The target is a cupin domain-containing (S)-ureidoglycine aminohydrolase protein from Archangiaceae: MTSSNAVRARRMNVCSPGTSQDLSQLVSLGRPENLGGKTLGGRPEIFTRVDFRAGPMTAGLFVATQGRVEVTFPFTEHATILEGEVTLTDETGQTHTYRPGDSYFIQQGQVVIWEVHGERVIKSFFNIAEGFTG

The starting binder is a nanobody of 121 residues: EVQLVESGGGTVQPGGSLRLSCEVSGTISNIYYMGWDRQAPGKQRELVATIYAGGGTQYADSVKGRFAISRDKDKNTVYLEMNNLKPEDTAVYYCDVFAKTRSRPTGVYSWGQGTQVTVSS

Folding the sequences together gives this model.
Amino acid sequence: MTSSNAVRARRMNVCSPGTSQDLSQLVSLGRPENLGGKTLGGRPEIFTRVDFRAGPMTAGLFVATQGRVEVTFPFTEHATILEGEVTLTDETGQTHTYRPGDSYFIQQGQVVIWEVHGERVIKSFFNIAEGFTG
Amino acid sequence: EVQLVESGGGTVQPGGSLRLSCEVSGTISNIYYMGWDRQAPGKQRELVATIYAGGGTQYADSVKGRFAISRDKDKNTVYLEMNNLKPEDTAVYYCDVFAKTRSRPTGVYSWGQGTQVTVSS
């Protein structure tokens, strides 16, 4: 270890520890239709806090309020539920209910029905838009 | 197919201003978001500003209060007004878009060739 090597050190792209429940920086995305969703029931609204974006990669928090939405996923996403409860149903009819601590993986183009129970669901996500061009 | 054309880059002194423009064209049916990234030599590409379909905006902490993103919905054009520029803002600035297209109906992320911004004393 040398003290002079700090100039070449790379910093982690971090979400500061303890901030996973800090919703003060949420940005409204409006209605699910703005991200390609189709509302099937209720009046859900969606929000995000993007903590990191580099090209096609995005990571952060996502909040959806109560409702039922058909989503053709515009990106491939891994996510973990932090708060609330959501039932996901895929094109085959496979259905699971996700609660805090549960994770899912959905590939770009998969159609999923998102049914948010209670007031809202909060997830921590990473996603990538496949087939990017530049 | 999506095409992005950036313009408005150049060389300015510290404290100066520039306005970047990006015209987005192609068979686009729905835009999820538009924005600007930047990359300085030897550094990671970083988010600068995003404008979402619903009108919300987000900025990197390093540019808040100095940069403003806006969109002309009629032309699918996004702008970045950059004020009080600093040497640390020197980078290639890339316009990007995440949108549905005819050939990519689930969505595609695309970016342009970039425009150079140089802030030198």

Numbering is sequential along each chain and follows no antibody scheme. At the site, the binder's CDR2 lies against target Val27, Leu29, Val50 and Arg53, while CDR1 reaches target Leu35, Arg53 and Pro74. CDR3 covers the target loops around Pro56, Pro74 and Gln108, along with the C-terminal tail. All structures and binding changes described here are computed predictions, not experimental observations.

## Step 1: position 107

The first change is Gly107→Ser in CDR3, where the glycine backbone hydrogen-bonds to target Gln108. Binding would probably be almost untouched, and the starting sequence remains the working design. Serine keeps the bond and meets target Pro74, but binder Leu47 and Thr106 lose contacts, which may cancel the gain.

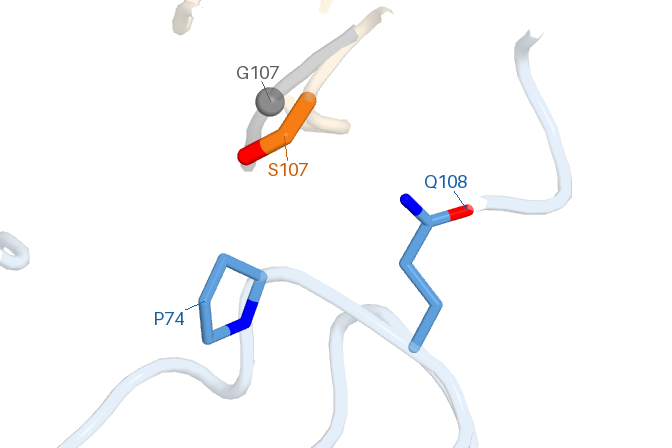
Gly107→Ser beside target Pro74 and Gln108, with the old residue gray, the new one orange and the target blue. In every panel, a dashed line is a polar contact in that particular model; the description keeps to bonds found in a majority of the models.

## Step 2: positions 32 and 54

Tyr32→Asn replaces a CDR1 ring resting on target Leu35 and Pro74, and Gly54→Pro alters a CDR2 residue that grazes target Leu29 and Asn34. The pair greatly weakens predicted binding and is dropped. The variant cannot be placed reliably on the target. Lost ring packing or a stiffened loop could be responsible.

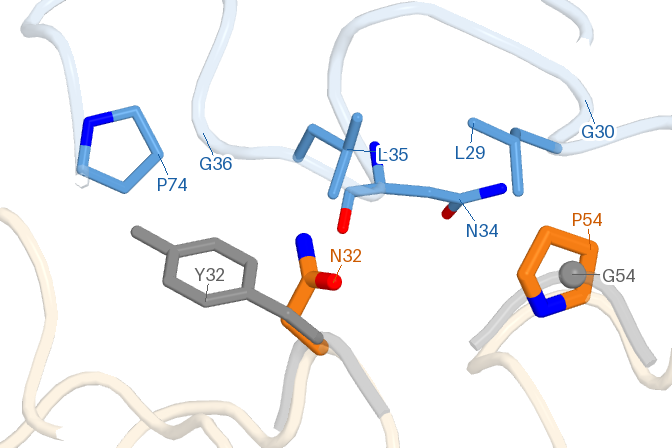
Tyr32→Asn and Gly54→Pro, laid onto the earlier pose, near target Leu29, Asn34, Leu35 and Pro74.

## Step 3: positions 32 and 107

Tyr32→Thr removes the ring from target Leu35 and Pro74, while Gly107→Asn adds a side chain beside target Gln108. Together they are predicted to be about neutral and are not kept. Threonine still touches Leu35 and hydrogen-bonds to the backbone of target Asn34. Asparagine retains the Gln108 bond and reaches Pro74, perhaps making up for the ring.

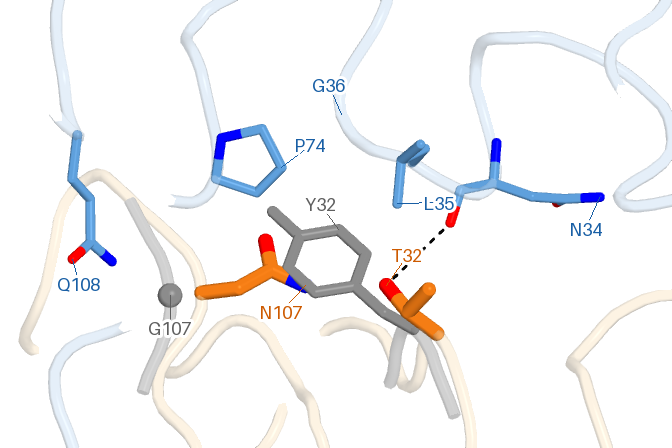
Tyr32→Thr and Gly107→Asn with target Asn34, Leu35, Pro74 and Gln108.

## Step 4: position 33

Tyr33→Ile replaces a CDR1 ring lying against target Arg53. The result is modelled as a far looser binder than the working design and is discarded. No dependable bound arrangement emerges. An aromatic face suits arginine's flat, charged end, and a branched aliphatic side chain probably cannot substitute.

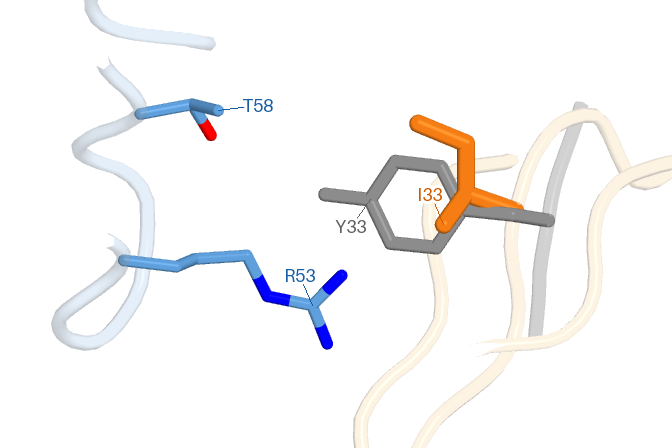
Tyr33→Ile near target Arg53 and Thr58.

## Step 5: positions 52 and 54

Tyr52→Asp comes with Gly54→Ser. The tyrosine covers target Val27, Leu29 and Thr48 and hydrogen-bonds to Arg53, while the glycine skims target Leu29 and Asn34. Binding is expected to fall sharply, so neither is retained. The variant's placement is uncertain, but a short, charged side chain is plausibly a poor match for this largely nonpolar patch.

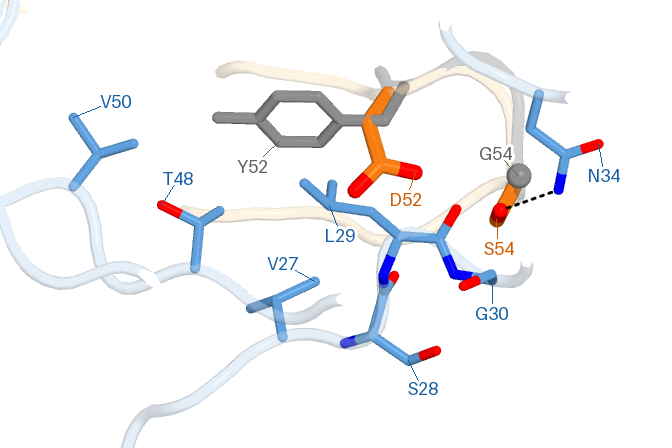
Tyr52→Asp and Gly54→Ser with target Val27, Leu29, Asn34 and Thr48.

## Step 6: positions 32 and 56

Tyr32→Asn, at the contact with target Leu35 and Pro74, is now paired with Gly56→Arg, where glycine brushes target Val27 and Ser28. This binder is predicted to stick far worse than the working design and is set aside. Its contacts cannot be assigned. Both Asn32 variants fare badly, which casts suspicion on asparagine, although neither isolates it.

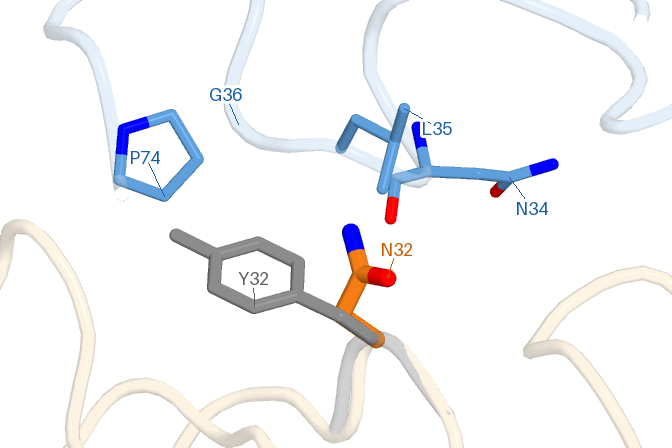
Tyr32→Asn, laid onto the earlier pose, near target Leu35 and Pro74.

## Step 7: positions 52 and 58

Tyr52→Arg replaces the ring over target Val27, Leu29 and Thr48, and Gln58→Lys replaces a residue that touches target Val50 and hydrogen-bonds to its backbone. Binding would probably be severely compromised, and the working design stands. No convincing complex is obtained. Two added positive charges near target Arg53 may be repelled, compounding the loss of the ring.

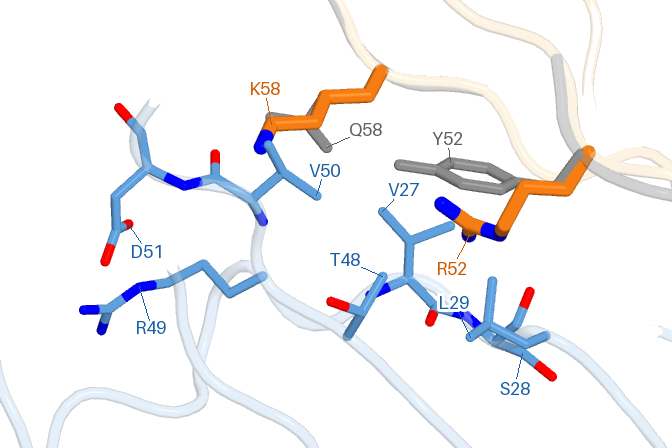
Tyr52→Arg and Gln58→Lys, laid onto the earlier pose, with target Val27, Leu29, Thr48 and Val50.

## Step 8: positions 108 and 109

Val108→Leu and Tyr109→Asp alter CDR3. The valine lightly touches target Gly131 and Phe132, while the tyrosine rests on target Gly55, Pro56 and Phe132 and pairs its backbone with Thr133. The changes greatly weaken predicted binding and are dropped. The bound geometry is unresolved, though the more engaged tyrosine seems the costlier loss.

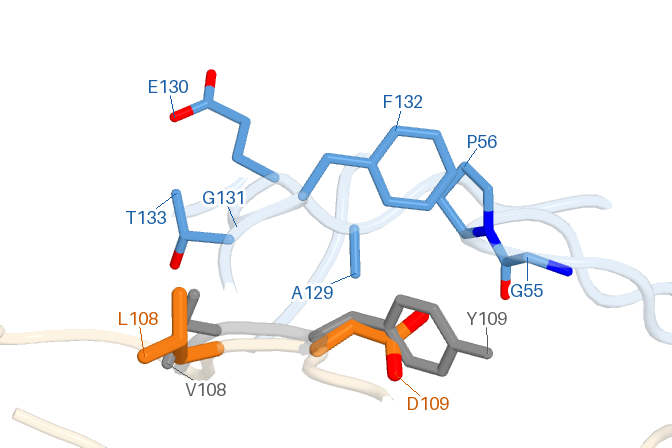
Val108→Leu and Tyr109→Asp near target Gly55, Pro56 and Gly131 to Thr133.

## Step 9: positions 52 and 98

Tyr52→Phe removes the hydroxyl from a residue bonded to target Arg53, and Phe98→Tyr adds one to a CDR3 ring among target Pro74, Phe75 and Ala129. The pair is a large predicted setback and is not kept. Phe52 preserves the nonpolar packing without the bond. Tyr98 leaves Phe75 and hydrogen-bonds to target Gln108 and the Pro74 backbone, while binder Asp96 gains a salt bridge with Arg53. These contacts do not readily explain the decline, although burying a new hydroxyl may be costly.

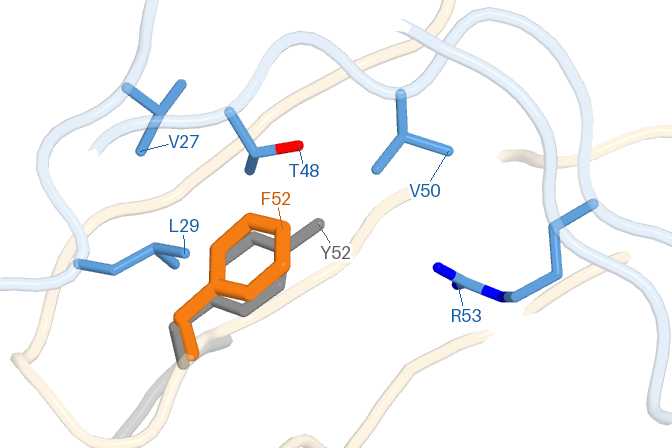
Tyr52→Phe with target Val27, Leu29, Thr48, Val50 and Arg53.

## Step 10: positions 50 and 56

Thr50→Tyr replaces a CDR2 hydrogen-bond partner of target Arg53, and Gly56→Phe adds bulk beside target Val27 and Ser28. The result is modelled as about as tight a binder as the working design, which stays unchanged. Tyr50 trades the bond for packing against Arg53, and Phe56 lies along target Ser28 to Gly30. Binder Tyr52 loses its Val27 contact, so gains and losses may balance.

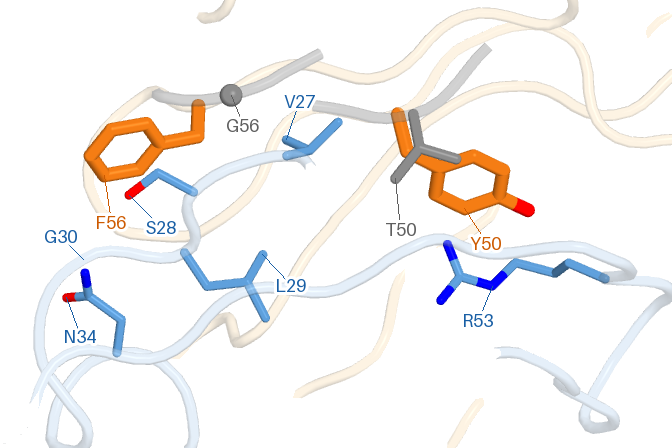
Thr50→Tyr and Gly56→Phe with target Val27 to Gly30 and Arg53.

## Step 11: position 56

Gly56→Leu alone changes the glycine at the edge of target Val27 and Ser28. Binding is expected to decrease steeply, and glycine stays. Leucine settles on target Ser28 and Leu29, but binder Tyr52 loses both Val27 and its Arg53 bond, and binder Gln58 loses its bond to target Val50. The branched side chain may disturb its neighbours. Bulk alone seems an insufficient reason, since phenylalanine is tolerated alongside Tyr50.

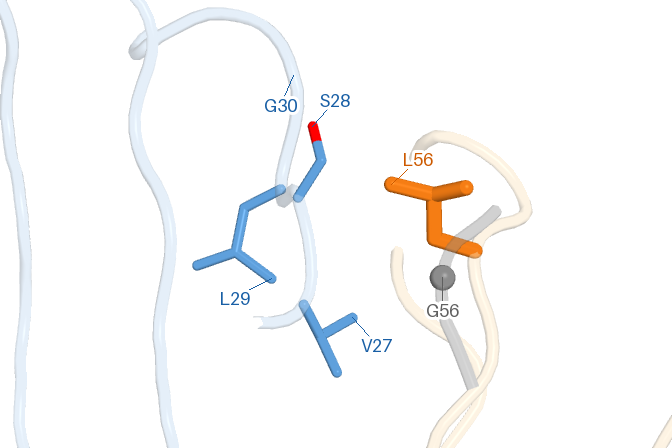
Gly56→Leu beside target Val27 to Gly30.

## Step 12: positions 54 and 58

Gly54→Asn adds an amide near target Leu29 and Asn34, and Gln58→Glu puts a charge on the residue bonded to the backbone of target Val50. This binder is predicted to stick better and becomes the working design. Asn54 hydrogen-bonds to the backbone of target Ser28 and leans on Leu29. Glu58 keeps the Val50 contacts and adds target Val27. A closer fit along this strand may outweigh the loss of binder Tyr52's bond to target Arg53, but neither change can be credited separately.

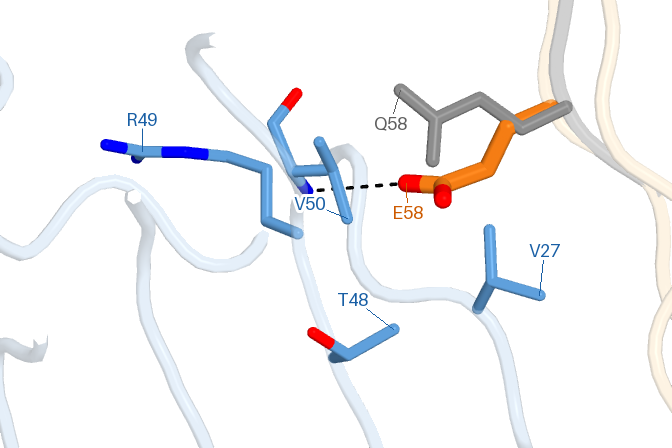
Gln58→Glu with target Val27 and Thr48 to Val50.

## Step 13: positions 30 and 58

Asn30→Tyr alters a CDR1 residue with no lasting target contact, and Glu58→Trp replaces the partner of target Val27 and Val50. Binding would probably be little affected, and neither is adopted. Tyr30 touches target Asn34 and bonds to its backbone, whereas Trp58 keeps only Val27. One change may offset the other.

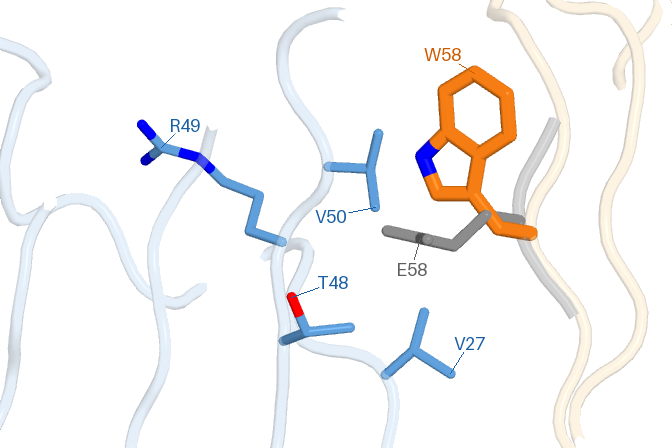
Glu58→Trp near target Val27 and Val50.

## Step 14: positions 56 and 57

Gly56→Asn and Thr57→Ser change two CDR2 residues that only skim target Val27. The pair improves predicted binding and is carried forward. Asn56 hydrogen-bonds to the backbone of target Ser28, while Ser57 remains peripheral. The new bond, which a leucine or phenylalanine side chain cannot offer, is a plausible reason, though serine may also contribute.

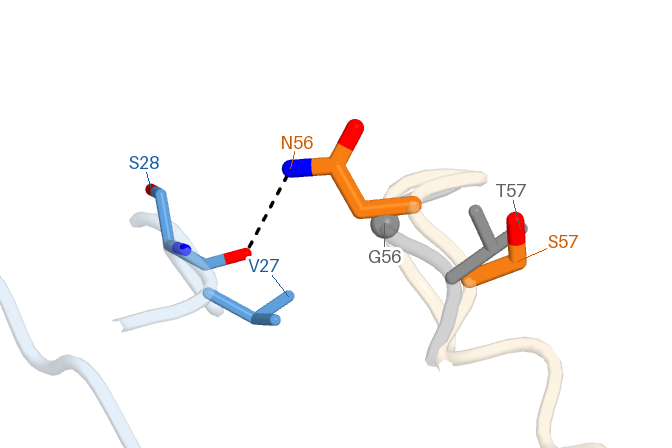
Gly56→Asn and Thr57→Ser beside target Val27 and Ser28.

## Step 15: positions 52 and 107

Tyr52→Phe modifies the ring on target Val27 and Leu29, and Gly107→Tyr enlarges the residue whose backbone bonds to target Gln108. Together they are a severe predicted setback and are discarded. No trustworthy binding mode is found. Tyrosine may be too large for a spot that accepts serine and asparagine, but both Phe52 variants fare badly, so the missing hydroxyl is also suspect.

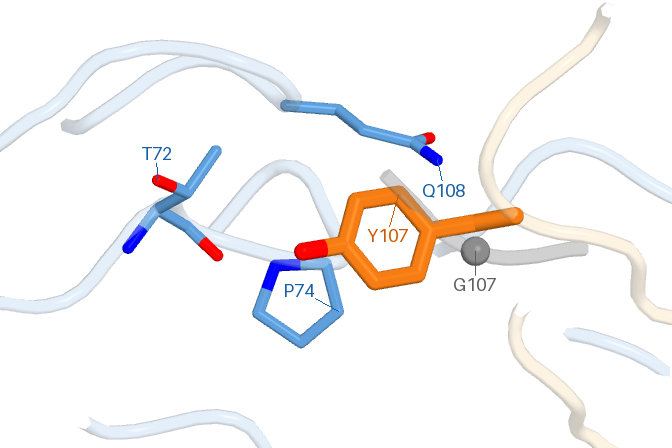
Gly107→Tyr, laid onto the earlier pose, near target Thr72, Pro74 and Gln108.

## Step 16: position 50

Thr50→His replaces the threonine hydrogen-bonded to target Arg53. The result is modelled as a tighter binder and becomes the working design. Histidine both bonds to Arg53 and lies against it, a likely advantage over threonine and tyrosine, which each do only one. Binder Tyr52 regains its Arg53 bond and framework Asp37 bonds to the backbone of target Gly55, although binder Glu58 loses its target Val27 contact and Val50 bond.

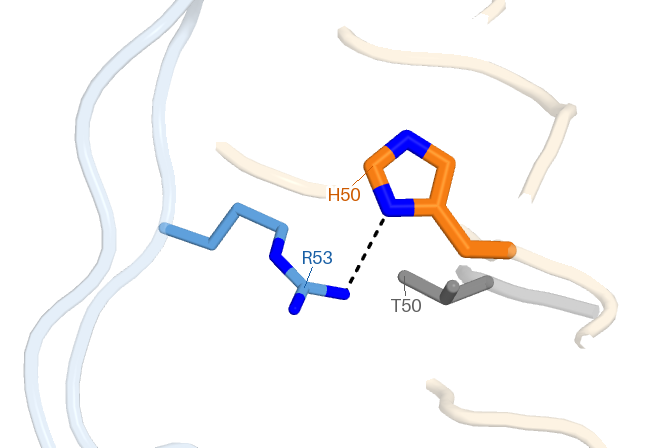
Thr50→His beside target Arg53.

## Step 17: positions 32 and 54

Tyr32→Phe trims the residue on target Leu35, Gly36 and Pro74, and Asn54→Asp places a charge on the partner of target Ser28 and Leu29. Binding is expected to decrease, and neither is kept. Phe32 loses Gly36, while Asp54 stays on Leu29 but moves its hydrogen bond from the Ser28 backbone to that of target Gly30. Either the lost contact or a charge beside nonpolar Leu29 could be responsible.

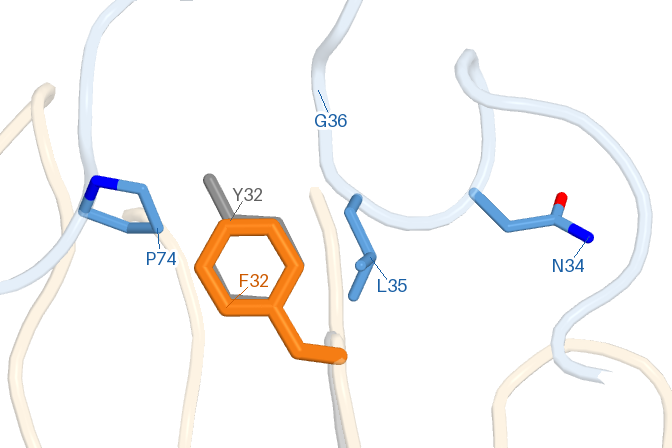
Tyr32→Phe with target Leu35, Gly36 and Pro74.

## The resulting design

The best design, from step 16, carries Thr50→His, Gly54→Asn, Gly56→Asn, Thr57→Ser and Gln58→Glu: EVQLVESGGGTVQPGGSLRLSCEVSGTISNIYYMGWDRQAPGKQRELVAHIYANGNSEYADSVKGRFAISRDKDKNTVYLEMNNLKPEDTAVYYCDVFAKTRSRPTGVYSWGQGTQVTVSS

All five changes lie in CDR2. The design is predicted to bind far better than the starting nanobody, and its interface is modelled with confidence.

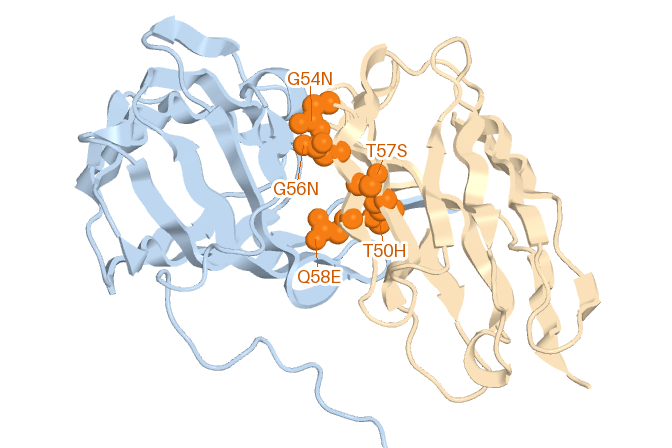
The final complex, with the target pale blue, the binder pale orange and side chains that differ from the start as orange spheres.

The predictions favor a binder that surrounds target Arg53 with rings, namely Tyr33, Tyr52 and a histidine at position 50 that both packs and hydrogen-bonds. Along target Val27 to Leu29, they favor Tyr52 over the nonpolar side chains and small neutral amides at binder positions 54 and 56 that reach the Ser28 backbone. These amides arrive with Glu58 and Ser57, so the credit is shared. Binder Phe98, Tyr109 and Trp111 supply aromatic packing against the target's loops and tail, although none is tested alone.

The predictions argue most directly against isoleucine at binder position 33 and leucine at 56. Paired changes also caution against replacing Tyr52, even with phenylalanine, and against Asn32, Pro54, Asp54, Tyr98, Tyr107, Asp109 or added positive charge in CDR2. Small polar residues at binder position 107 appear tolerated but bring no predicted gain.